# Side-chain replacements in a nanobody against a corynebacterial Asp23/Gls24 protein

The target is an Asp23/Gls24 family envelope stress response protein from Corynebacterium.

Target sequence: MSTQITRPASSRPDRTVADRLAARLRGIPGVAGLHPGRFGEVALLYPRHRVVGLRHTPEVLEVHLVVDLSAARPLAEVAAEVRGVVTQELADAPPHLDIVFADATGGTP

Starting nanobody, numbered sequentially along the chain: QVQLVESGGGLVQAGGSLRLSCAASGSISGIYLTGWYRQAPGKQRELVAAILRSGGTYYADSVKGRFTLSRDNAKNTVYLQMNSLKPEDTAVYYCNVDTSRQYWGQGTQVTVSS

All structures and binding effects described here come from computation rather than measurement.

## CDR3 and the CDR2 contact with the target's strands

The first candidate changes the binder's arginine 101 to glycine, in CDR3. Against the target, it is predicted to perform better than the starting nanobody. Neither residue keeps a stable contact with the target, so any effect is probably indirect, perhaps through loop flexibility or the removal of a charge. Elsewhere, the binder's Tyr58 gains contact with target Leu69, while its Gln44 leaves target Pro109. This candidate becomes the working design.

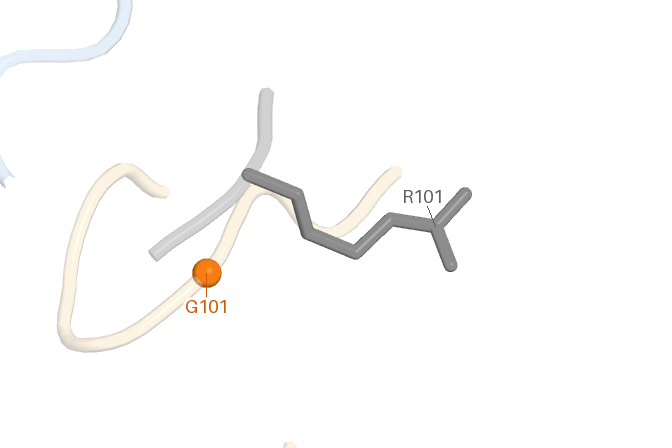
Arginine 101 to glycine, with the old side chain gray and the new orange; target residues, blue in these close-ups, are too distant to appear here. These views use one predicted model apiece and draw its polar contacts as dashes; only those that persist from model to model count as bonds in the text.

When leucine 52 to phenylalanine is introduced into CDR2 of the working design, predicted binding declines sharply. Leu52 rests against target Phe101 and Asp103, and the ring extends this contact to Val67 and Ala104. However, the binder's Tyr58 loses target Thr105 and Gly106. The site appears fitted to leucine, with extra bulk accommodated at a neighbor's expense.

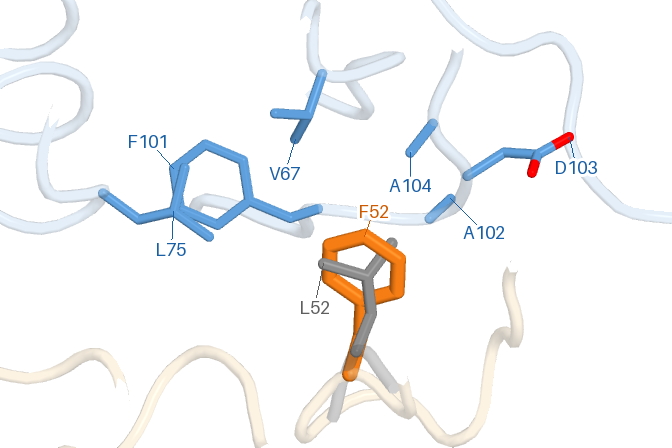
Leucine 52 to phenylalanine, beside target Val67, Leu75 and Phe101 to Ala104.

## CDR1, CDR3 and the surface around target Leu75

Following tyrosine 32 to glycine in CDR1 together with aspartate 98 to histidine in CDR3, predicted affinity decreases greatly relative to the working design. Tyr32 covers target Leu75, Ala76 and Phe101, while Asp98 lies against target Pro74 and Leu75 and hydrogen-bonds to the Leu75 backbone. The candidate cannot be placed reliably on the target. Stripping away a ring or disturbing the hydrogen bond could each be responsible.

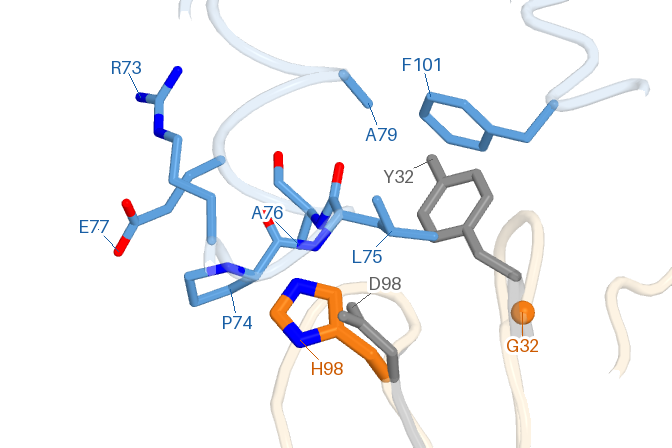
Aspartate 98 to histidine and tyrosine 32 to glycine, laid onto the earlier pose near target Arg73 to Glu77, Ala79 and Phe101.

Incorporating serine 100 to arginine in CDR3 is expected to reduce affinity. The serine only grazes target Ala76, and the arginine finds no lasting partner. A long, charged side chain seems to offer nothing here, although so marginal a contact hardly explains the decline.

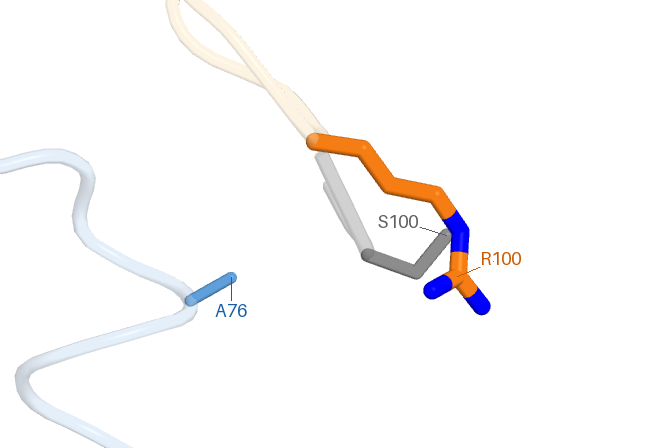
Serine 100 to arginine, near target Ala76.

Against the target, the candidate combining leucine 33 to phenylalanine with tyrosine 58 to phenylalanine is predicted to perform far worse than the working design. Leu33, in CDR1, touches target Leu69 and Leu75, and Tyr58, in CDR2, touches target Leu69, Thr105 and Gly106. No dependable binding geometry emerges for the pair. A ring at 33 may fit poorly against the two leucines, or the hydroxyl at 58 may be needed, but the effects cannot be separated.

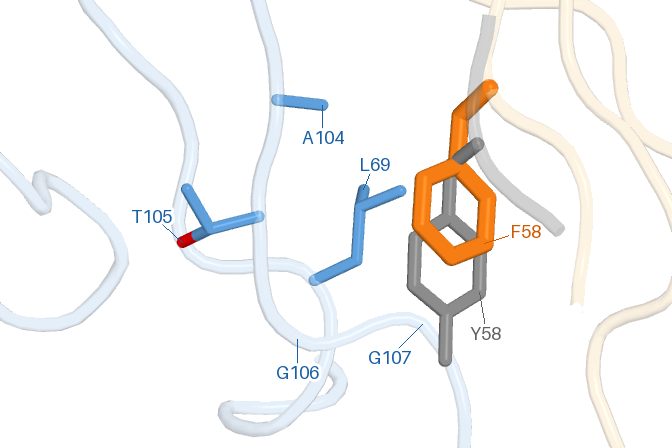
Tyrosine 58 to phenylalanine, with target Leu69 and Ala104 to Gly107.

When tyrosine 32 to leucine and glutamine 102 to valine are introduced together, predicted binding improves. Leu32 keeps target Leu75 but gives up the tyrosine's contacts with Ala76 and Phe101. In CDR3, Val102 settles against target Pro74, which the glutamine only brushed. Compact aliphatic groups plausibly suit these nonpolar partners, though neither replacement can be credited alone. Both enter the working design.

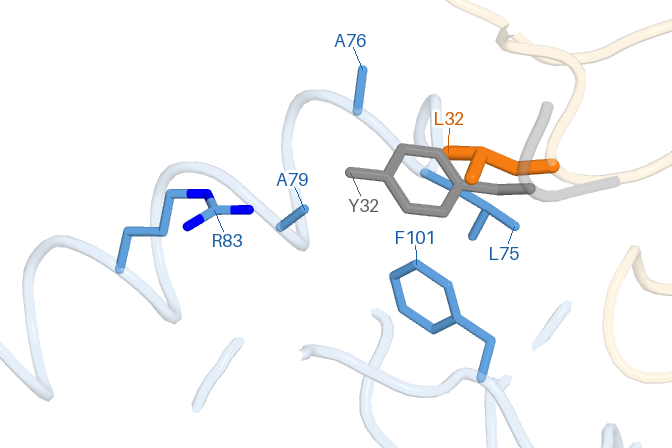
Tyrosine 32 to leucine, with target Leu75, Ala76, Ala79, Arg83 and Phe101.

## The CDR2 surface and the target backbone

Predicted affinity following leucine 52 to isoleucine falls far below that of the working design. Isoleucine retains target Phe101 and Asp103 and adds Ala102, so the contacts do not account for the loss. Because the two residues are isomers, the result suggests that shape matters as well as size: isoleucine branches closer to the backbone.

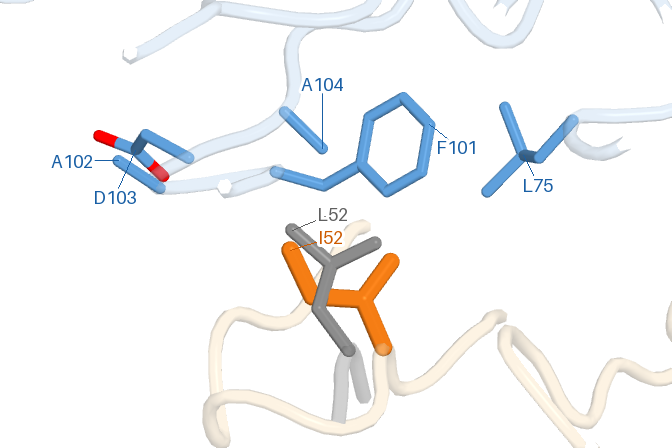
Leucine 52 to isoleucine, beside target Leu75 and Phe101 to Ala104.

Incorporating aspartate 98 to tyrosine is expected to reduce affinity severely. The aspartate hydrogen-bonds to the backbone of target Leu75, whereas the candidate has no trustworthy modelled complex. A bulky ring probably cannot present a polar group at the same point.

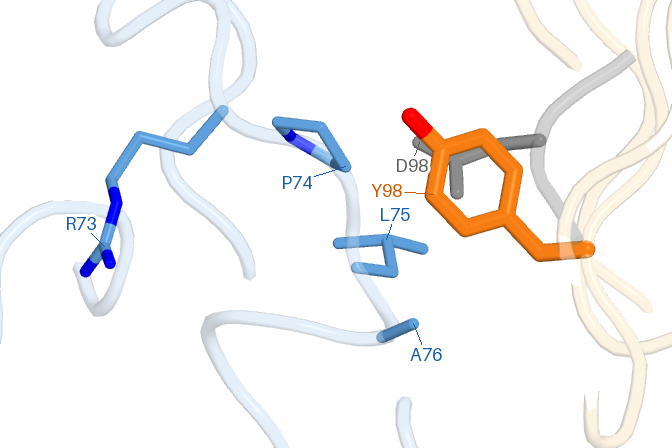
Aspartate 98 to tyrosine, near target Arg73 to Ala76.

Against the target, the glycine 56 to phenylalanine candidate is predicted to perform much worse than the working design. The CDR2 glycine scarcely reaches target Ala102, while the ring meets Asp103 and Ala104. The binder's Tyr58 gains a hydrogen bond to the backbone of target Gly106 but loses Thr105. The added contacts bring no net benefit, perhaps because the loop needs glycine's conformational freedom.

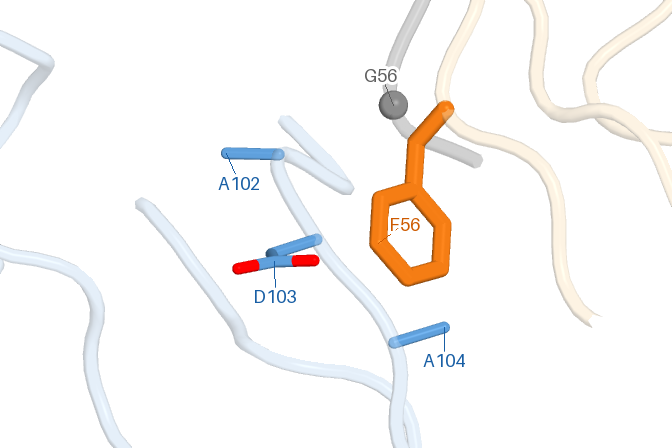
Glycine 56 to phenylalanine, with target Ala102, Asp103 and Ala104.

When alanine 50 to glycine is introduced into CDR2, predicted binding declines steeply. The alanine's light contact with target Leu69 disappears, and the binder's Leu33 loses target Leu75. The methyl group may therefore help to brace its neighbor in the hydrophobic contact.

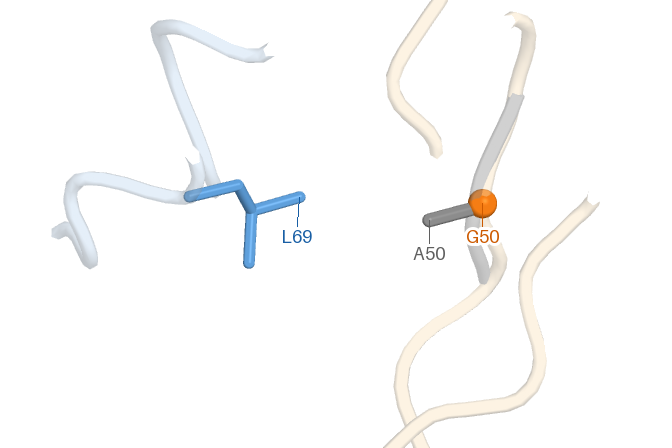
Alanine 50 to glycine, near target Leu69.

Following leucine 52 to phenylalanine combined with aspartate 98 to glutamate, predicted affinity decreases markedly from that of the working design. The ring again spreads beyond target Phe101 and Asp103, now reaching Val67, Leu75 and Ala104, and the binder's Tyr58 trades target Gly106 for contact and a backbone hydrogen bond with Gly107. Glu98 preserves the hydrogen bond to target Leu75 but loses the aspartate's close fit against Pro74 and Leu75. Since Phe52 alone was strongly unfavorable earlier, the result says little about glutamate.

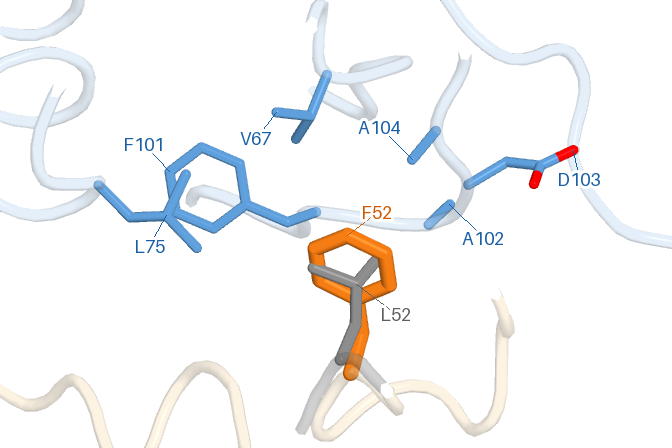
Leucine 52 to phenylalanine in the paired candidate, with target Val67, Leu75 and Phe101 to Ala104.

## The hydrophobic center and its polar edge

Incorporating leucine 32 to phenylalanine with threonine 99 to isoleucine is expected to reduce affinity substantially. Phe32 reaches beyond target Leu75 to Val67, Phe101, Asp103 and Ala104. Ile99, in CDR3, lies along target Ala72 to Leu75, whereas the threonine merely skimmed Ala76. The whole binder shifts, separating its Leu52 from target Asp103, its Tyr58 from Thr105 and its Asp98 from Pro74. The new contacts apparently compete with established ones, though either replacement could drive the movement.

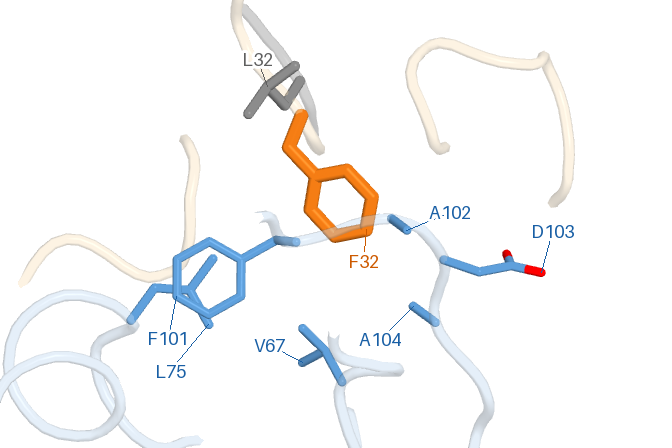
Leucine 32 to phenylalanine, with the old binder laid onto the new pose beside target Val67, Leu75 and Phe101 to Ala104.

Against the target, the aspartate 98 to isoleucine candidate is predicted to perform far worse than the working design, and its placement is uncertain. An isoleucine side chain cannot hydrogen-bond to the backbone of target Leu75. Despite the nonpolar surroundings, this position seems to call for a polar tip.

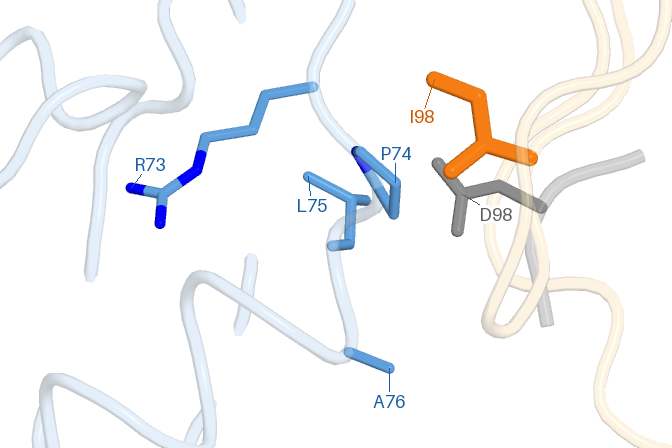
Aspartate 98 to isoleucine, near target Arg73 to Ala76.

When leucine 33 to glycine is introduced, predicted binding declines drastically. The side chain that bridges target Leu69 and Leu75 is gone, and no convincing arrangement of the complex is found. This isolated replacement suggests that Leu33 is a hydrophobic anchor.

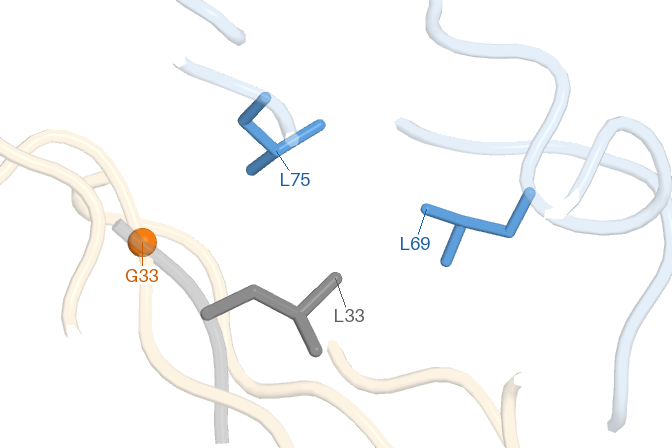
Leucine 33 to glycine, with target Leu69 and Leu75.

Predicted affinity following aspartate 98 to glutamine increases over that of the working design. Gln98 keeps the hydrogen bond to the backbone of target Leu75, although the aspartate's close fit against Pro74 and Leu75 is lost, and the binder's Leu32 gains target Ala76. A slender, neutral amide may satisfy the backbone without the cost of partly burying a charge, which the tyrosine and isoleucine side chains seem unable to do. Gln98 joins the working design.

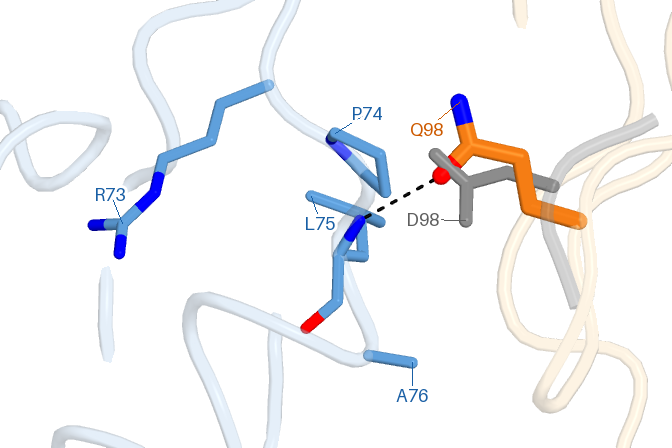
Aspartate 98 to glutamine, near target Arg73 to Ala76.

Incorporating leucine 52 to lysine is expected to reduce affinity greatly. Leu52 by now touches target Val67 as well as Phe101 and Asp103, whereas the lysine candidate cannot be positioned with assurance. Although Asp103 might seem an attractive partner, lysine probably brings charge into a largely nonpolar site while lacking leucine's shape.

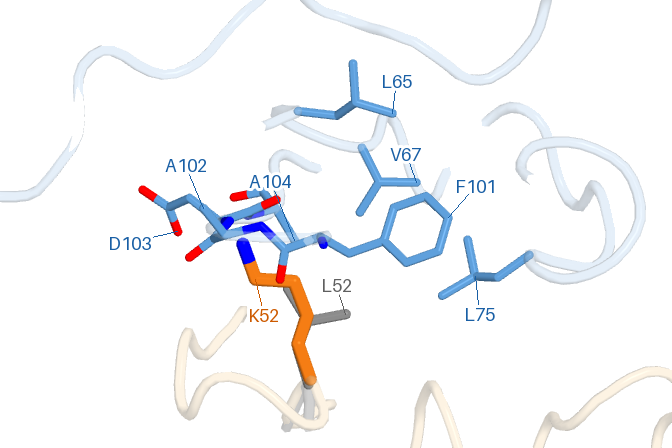
Leucine 52 to lysine, laid onto the earlier pose among target Leu65, Val67, Leu75 and Phe101 to Ala104.

## The complete interface

The best design overall carries tyrosine 32 to leucine, aspartate 98 to glutamine, arginine 101 to glycine and glutamine 102 to valine. It is predicted to bind far better than the starting nanobody, and its interface is modelled with confidence.

Final sequence: QVQLVESGGGLVQAGGSLRLSCAASGSISGILLTGWYRQAPGKQRELVAAILRSGGTYYADSVKGRFTLSRDNAKNTVYLQMNSLKPEDTAVYYCNVQTSGVYWGQGTQVTVSS

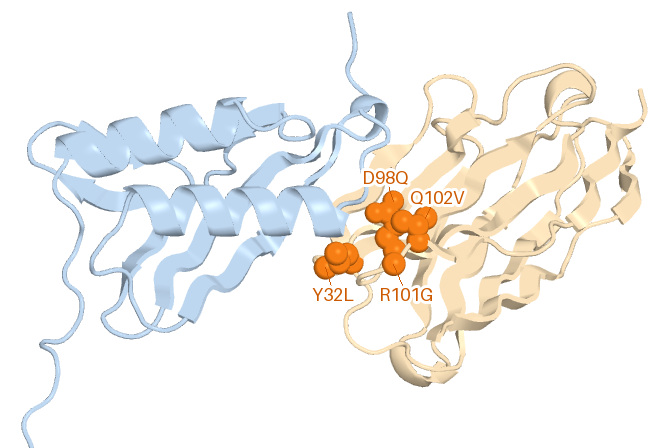
The whole final complex, with the target pale blue, the binder pale orange and the side chains that differ from the start as orange spheres.

The predictions favor a closely fitted aliphatic center. The binder's Leu33 bridges target Leu69 and Leu75, its framework Leu47 adds to the Leu69 contact, and its Leu32 covers target Leu75, Ala76 and Phe101. Binder position 52 prefers leucine to every alternative tried against target Val67, Phe101 and Asp103. The binder's Val102 suits target Pro74, although it was tested only together with Leu32.

Around this center, the favored polar contacts are with the target's backbone: the binder's Gln98 bonds to Leu75, and its Ser54 to Phe101 and Ala102. Its Tyr58 spans target Leu69, Thr105 and Gly106, and small residues are preferred at binder positions 50 (alanine), 56 and 101 (both glycine).

In the binder, the predictions argue against glycine at 33 or 50, phenylalanine at 52 or 56, isoleucine or lysine at 52, tyrosine or isoleucine at 98, and arginine at 100. Broader contact is a poor guide for this target, particularly when it displaces residues that already fit.